# Substitutions in a minibinder against a Pannonibacter PepSY-like protein

The target, a beta-lactamase-inhibitor-like PepSY-like domain-containing protein from Pannonibacter: MPFRAAILSAAAALPLLWTPATAQVSDSQLIGMMGLTDVSAKDKQMQHGRQLQGRLADGTRIEAEFRSNGELEEIESKDGSFPISLIGPLLPDAVKANPSFPHGATLRKLEFDGKIELEGRTADGRRFEAKFSQDGSLLDFDTD

The starting 69-residue minibinder: SEEELAKAAAEAPMKLIMHFGDVRAKLKPEPREQIKKMKKEWKEAGGEDHMEFVVKAVAFAREELAKQQ

A model of the two together, with the target as the first chain:
């Protein structure tokens, strides 16, 4: 009987956990999360923040802004929208569990400024702006 | 009544938010400006739960819409 070759030991990579209370995310994680292509990045000299630009699969231009401390500040589409589901991993579970969370929305902008701000269209097509606290409370929901 | 609206806010908050938008869109400019003032005052008074504001705003908006007959 032929003997089998020894199986190489593979180091098990520990899963990396997202910090749900803040939008700490690397460029590579955001690129993978949103499926961005044609990616470019630049450091903002005056503020020491970063800007990441890329395109969704449908060609929509996306711009992400990072504060100087590395925290994600904003994701904005420049010529379209992105599904809210793409950025779900960036949101606290309590926000997504809120009954007023706009599931199925398409976003023009996601912003983190002590609260979580969403701007876009609801699943039924209404323009909206919503604000959530980090603990999941609805602070504002305005529609056309 | 506000009691019925508060129950709706607890049971179907998105439906009430959408209804508020529908009623507000039918209002003349003056009641719409009053709603903005109500929101500002509610927040300055320490309001944190948006659905509490929505209940009050819908009640006001319905009453104002009825006056436009």

The target's site centres on a strand, Leu139 to Asp142, and loop residues including Pro99, Ser100, Arg126, Leu138 and Thr143. The binder faces it with helices 2, 3 and 4. All structures and binding changes here come from a computational model, not from measurement.

## 1. Does the Lys43 to Phe variant show enhanced affinity over the starting design?

Prediction: No, comparable. In binder helix 3, a salt bridge with target Asp140 gives way to packing against the same residue, while binder Met18 loses contact with target Thr122. This bridge appears dispensable. The starting sequence remains the working design.

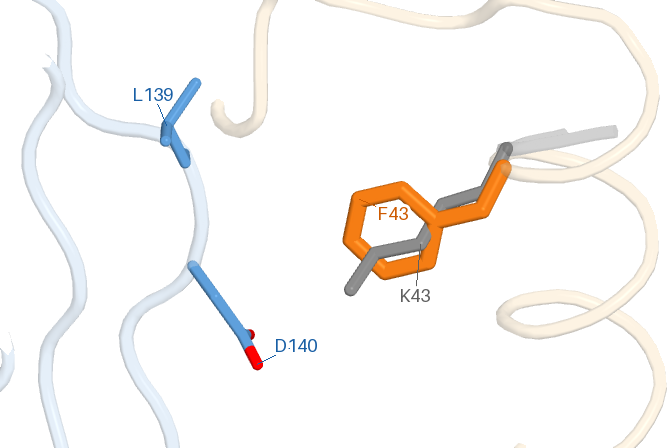
Lys43 to Phe near target Leu139 and Asp140, with the old side chain gray, the new one orange and target residues blue. Dashes in these pictures mark polar contacts in a single prediction; only those that persist from model to model count as bonds in the text.

## 2. Does binding survive His50 to Leu intact?

Prediction: No, it weakens. In binder helix 4, histidine lies against target Leu138 through Phe141 and hydrogen bonds to the backbones of Leu138 and Phe141. Leucine keeps the packing but loses both bonds, and binder Met51 loses contact with target Leu138. Packing alone seems insufficient, and His50 stays.

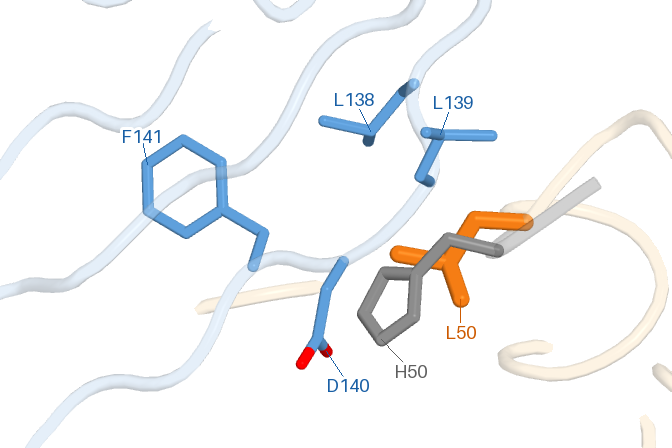
His50 to Leu beside target Leu138 through Phe141.

## 3. Do Met14 to Ile and Glu48 to Val compromise binding?

Prediction: They don't; they strengthen it. In binder helix 2, Ile14 keeps methionine's contact with target Ser100 but not Phe141, which binder Met18 now reaches. Binder loop position 48 only grazes target Leu138 and Leu139, before and after.

Met18 loses its contact with target Thr122 and its hydrogen bond to Arg126, and binder Lys43 loses its salt bridge. The contacts do not readily explain the gain, and neither substitution can be credited alone. Both enter the working design.

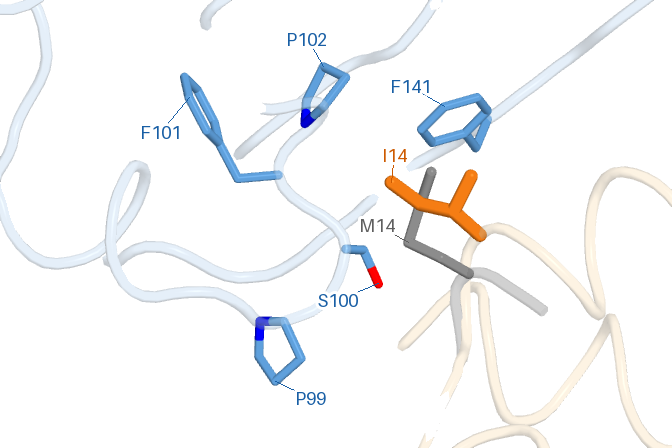
Met14 to Ile near target Ser100 and Phe141.

## 4. What's the likely effect of His50 to Lys?

Prediction: Likely a large loss in binding. The binder no longer has a reliably modelled placement. A flexible, charged chain is probably a poor substitute for a flat ring lying along target Leu138 through Phe141. His50 is kept.

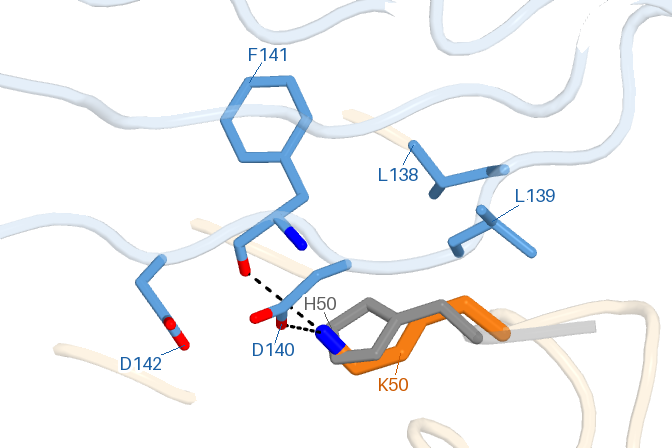
His50 to Lys beside target Leu138 through Asp142.

## 5. Is Met18 to Asp with Gly21 to Tyr an improvement or a regression?

Prediction: A large regression. In binder helix 2, Asp18 forms a salt bridge with target Arg126, but gives up methionine's packing on Phe141 and Thr143 and approaches the like-charged Asp124. Tyr21 adds contacts with target Asp142 and Thr143, including a hydrogen bond to Asp142, while binder Arg24 loses its bond to Thr143.

Repulsion and lost packing may outweigh the additions, though the substitutions' effects cannot be separated. Neither is kept.

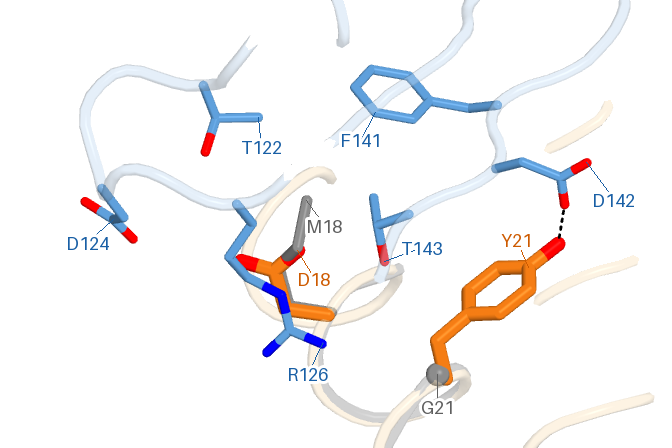
Met18 to Asp and Gly21 to Tyr near target Asp124, Arg126 and Phe141 through Thr143.

## 6. Does the His50 to Phe variant show enhanced affinity over the working design?

Prediction: No, comparable. Phenylalanine preserves the packing and the backbone-to-backbone hydrogen bond with target Leu138, losing only the bond to Phe141. Binder Lys43 also regains its bridge to target Asp140. Given the results with leucine and lysine, an aromatic ring may be what seats this backbone against the target. His50 remains.

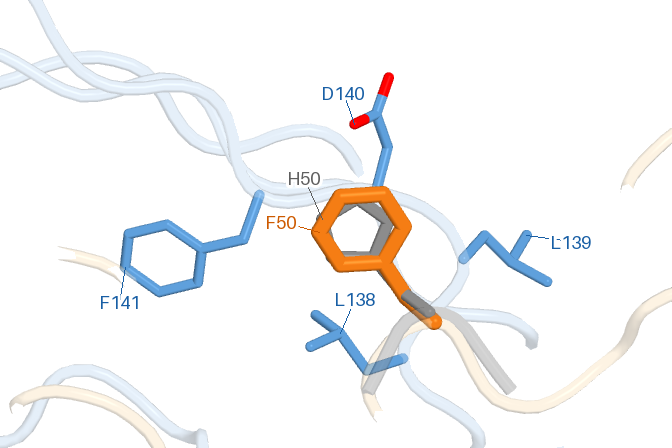
His50 to Phe beside target Leu138 through Phe141.

## 7. Does binding survive Lys39 to Val intact?

Prediction: No, it weakens sharply. Lysine reaches from binder helix 3 to form a salt bridge with target Asp140. Short, uncharged valine cannot do so, which may be why no dependable complex emerges. Lys39 stays.

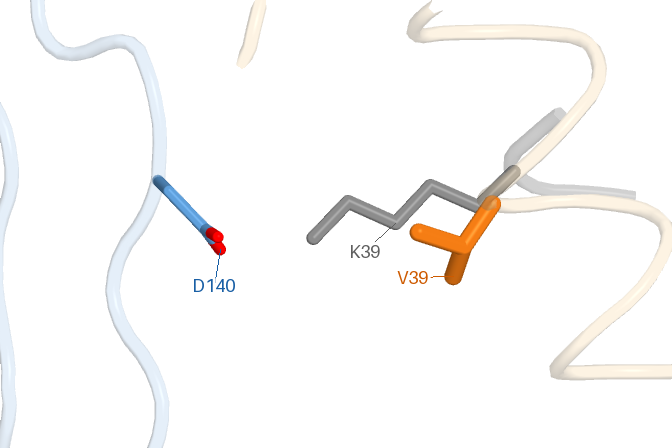
Lys39 to Val near target Asp140, with the variant laid onto the earlier design's pose.

## 8. Does Met18 to Arg compromise binding?

Prediction: Yes, severely. Arginine gains a salt bridge with target Asp124 and a backbone hydrogen bond to Arg126, but abandons methionine's packing on Phe141 and Thr143. The new polar contacts apparently cannot replace it, so Met18 is retained.

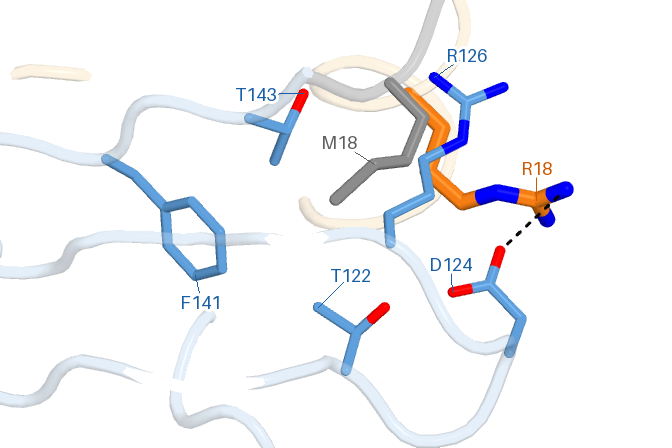
Met18 to Arg near target Asp124, Arg126, Phe141 and Thr143.

## 9. What's the likely effect of Met18 to Phe with Lys43 to Tyr?

Prediction: Likely a large loss in binding. Phe18 rests on target Thr122, Asp124 and Arg126, away from Phe141 and Thr143. Tyr43 hydrogen bonds to the backbone of target Leu139, which lysine only brushed, and binder Pro13 loses contact with target Ser100.

Either substitution could be responsible, although all three replacements for Met18 share the loss of Phe141 packing. Neither is carried forward.

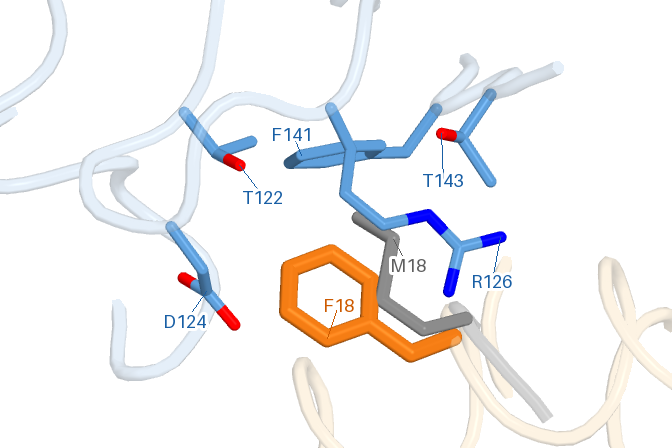
Met18 to Phe near target Thr122, Asp124, Arg126 and Phe141.

## 10. Is Lys39 to Glu an improvement or a regression?

Prediction: A large regression. The salt bridge with target Asp140 becomes a close encounter between two negative charges, probably turning attraction into repulsion. The working design keeps lysine.

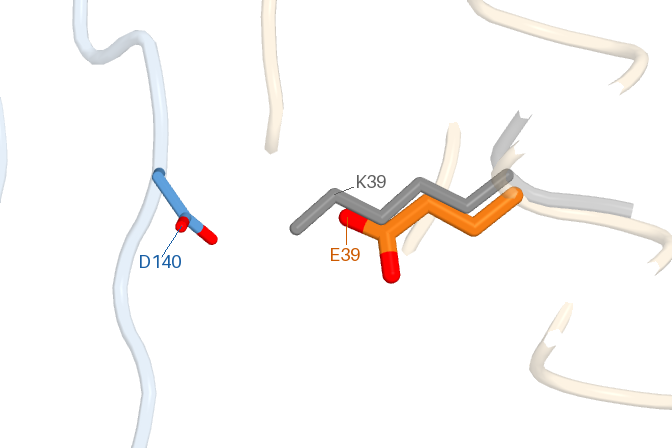
Lys39 to Glu near target Asp140.

## 11. Does the Ile17 to Leu variant show enhanced affinity over the working design?

Prediction: Yes, enhanced. Both residues pack from binder helix 2 onto target Phe141, and binder Lys39 now adds a hydrogen bond to the backbone of target Leu139. Leucine branches farther from the backbone and generally suits helices better, which may ease the fit. Leu17 joins the working design.

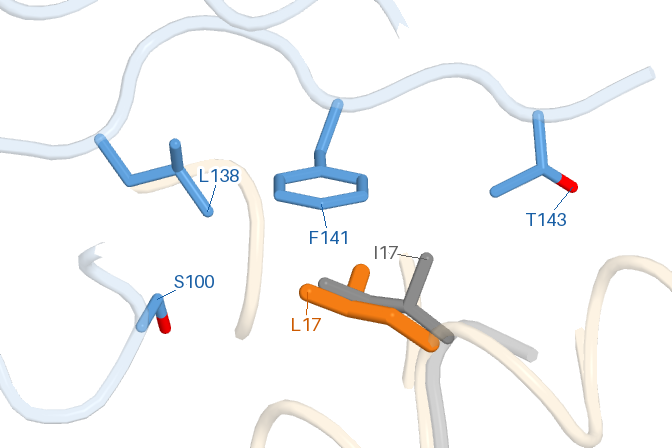
Ile17 to Leu near target Ser100, Leu138 and Phe141.

## 12. Does binding survive Leu17 to Glu intact?

Prediction: No, it weakens greatly. The model cannot place the binder with confidence. Glutamate would put a charge against the nonpolar ring of target Phe141, where shedding water is likely costly. Leu17 stays.

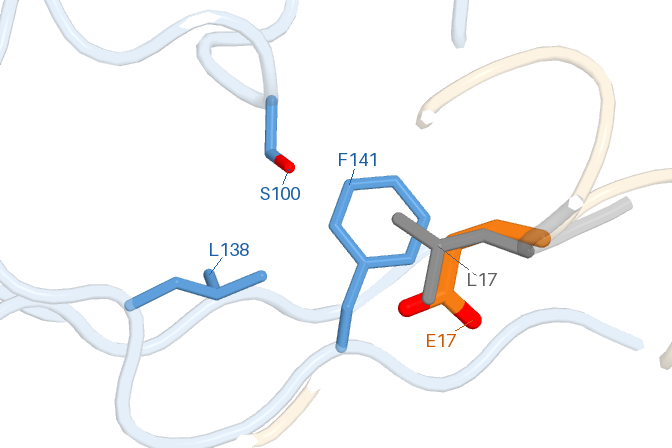
Leu17 to Glu near target Ser100, Leu138 and Phe141.

## 13. Does Gly21 to Ile compromise binding?

Prediction: It doesn't; it strengthens it. Glycine, with no side chain, hardly meets target Arg126 and Thr143. Isoleucine packs on Phe141, Asp142 and Thr143, plausibly filling empty space.

Binder Leu17 also reaches target Leu138, while binder Met18 and Met51 lose contact with Thr143 and Leu138, respectively. Ile21 is carried forward.

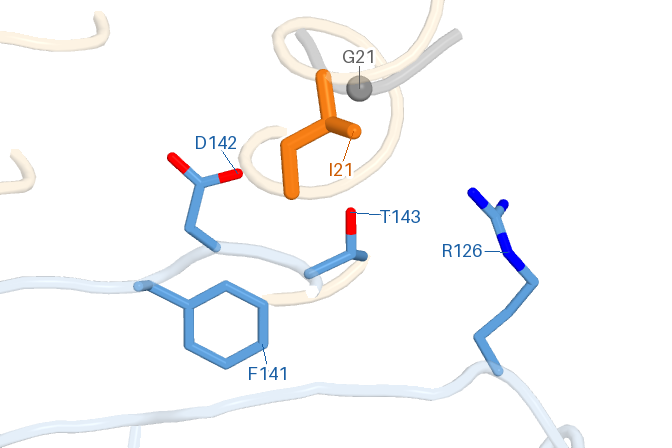
Gly21 to Ile near target Arg126 and Phe141 through Thr143.

## 14. What's the likely effect of Leu17 to Phe?

Prediction: Likely a large loss in binding. No convincing bound arrangement is found. Leucine fits against target Leu138 and Phe141, and a rigid ring may be too bulky there despite being nonpolar. Leu17 is retained.

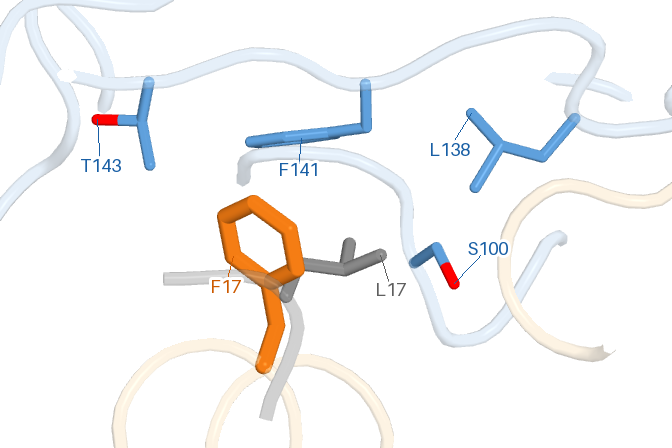
Leu17 to Phe near target Leu138 and Phe141.

## 15. Is Lys39 to Ile an improvement or a regression?

Prediction: A large regression. Isoleucine's side chain can supply neither the salt bridge to target Asp140 nor a hydrogen bond to the Leu139 backbone, and the binder's placement becomes uncertain. As with valine and glutamate, the missing positive charge is the likely cause. Lys39 remains.

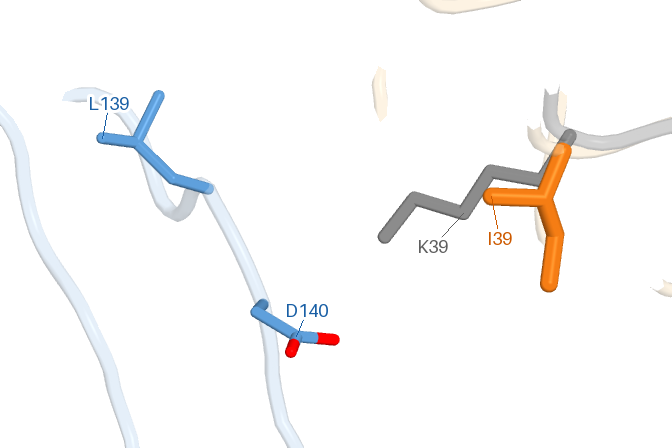
Lys39 to Ile near target Leu139 and Asp140, with the variant laid onto the earlier design's pose.

## 16. Does Pro13 to His with Asp22 to Asn enhance affinity over the working design?

Prediction: No, it is greatly diminished. In binder helix 2, His13 keeps proline's contact with target Pro99 but not Ser100. Neutral Asn22 loses aspartate's salt bridge with target Arg126 and finds no lasting partner.

Binder Ala10, Met18 and Met51 gain contacts, but Ile14, Leu17 and His50 each lose one, suggesting a shifted interface. Neither substitution can be blamed alone, and both are discarded.

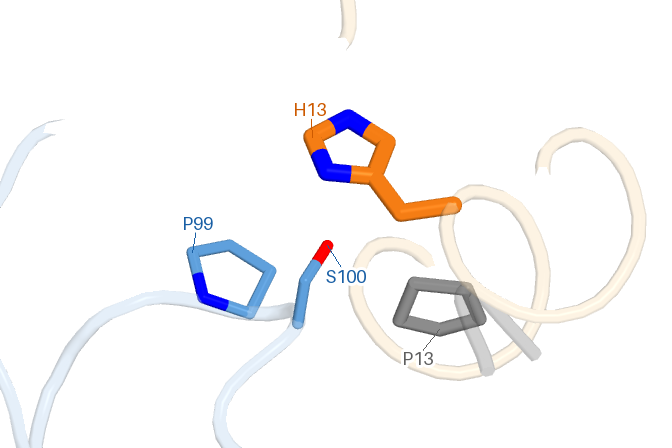
Pro13 to His near target Pro99 and Ser100.

## 17. Does binding survive His50 to Pro intact?

Prediction: No, it weakens drastically. The model settles on no reliable complex. Proline has neither an aromatic ring nor a backbone NH, so it probably disrupts both the packing and the backbone pairing with target Leu138. His50 stays.

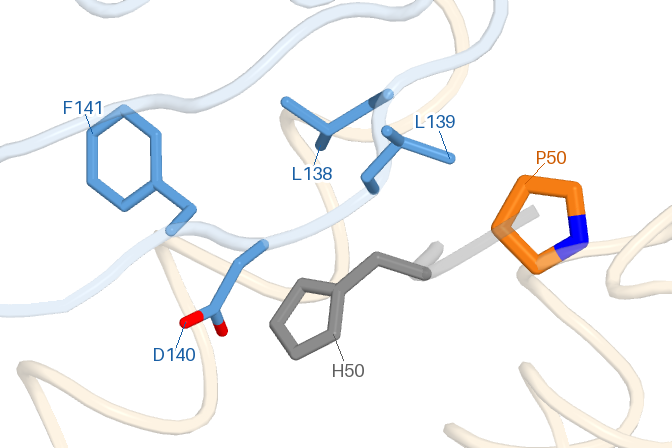
His50 to Pro beside target Leu138 through Phe141, with the variant laid onto the earlier design's pose.

## 18. Does Met51 to Phe compromise binding?

Prediction: No, binding is intact. Both side chains in binder helix 4 only skim target Ser100 and Leu138. Binder Asp49 gains hydrogen bonds to target Asn98 and Leu138, and packs on the latter, without evident benefit. The working design keeps Met51.

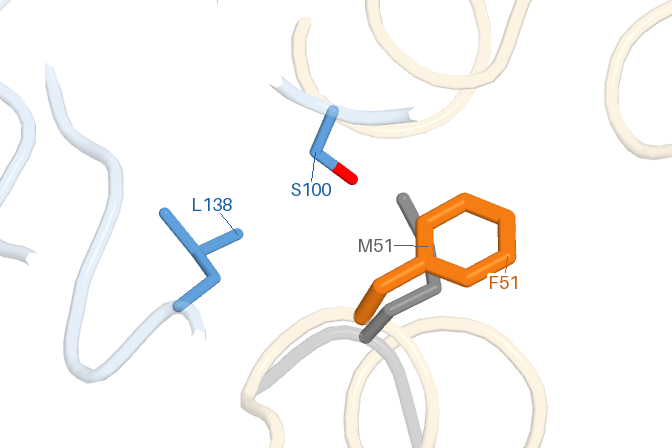
Met51 to Phe near target Ser100 and Leu138.

## What does this target want from a binder?

The best design overall is design 13, combining Met14 to Ile, Ile17 to Leu, Gly21 to Ile and Glu48 to Val. Its interface is confidently modelled, and it is predicted to bind far better than the start.

Its sequence: SEEELAKAAAEAPIKLLMHFIDVRAKLKPEPREQIKKMKKEWKEAGGVDHMEFVVKAVAFAREELAKQQ

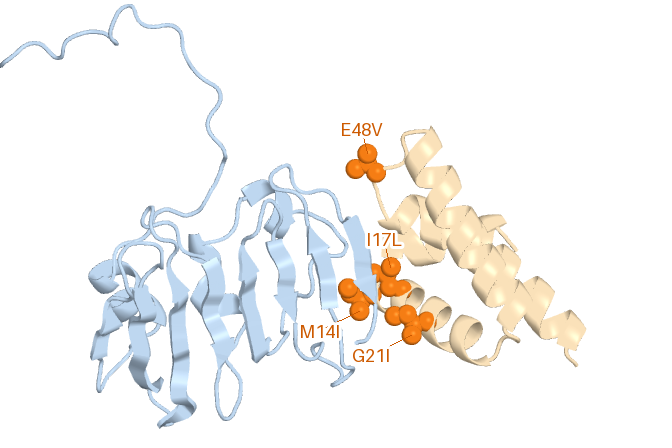
The final complex, with the target pale blue, the binder pale orange and side chains that differ from the start as orange spheres.

The predictions favor a nonpolar, non-aromatic cluster around target Phe141, supplied by binder Ile14, Leu17, Met18 and Ile21. They also favor histidine or phenylalanine at binder position 50, with its backbone paired to target Leu138, and a long, positive side chain at binder position 39 to meet target Asp140.

Binder Pro13 rests on target Pro99 and Ser100, while binder Asp22 and Arg24 pair with target Arg126 and Asp142, though none of these three is tested alone. Binder positions 43 and 51 tolerate phenylalanine without predicted gain.

The predictions argue against charge or a bulky ring at position 17, trading Met18's packing for salt bridges, removing the positive charge at 39, and placing leucine, lysine or proline at 50.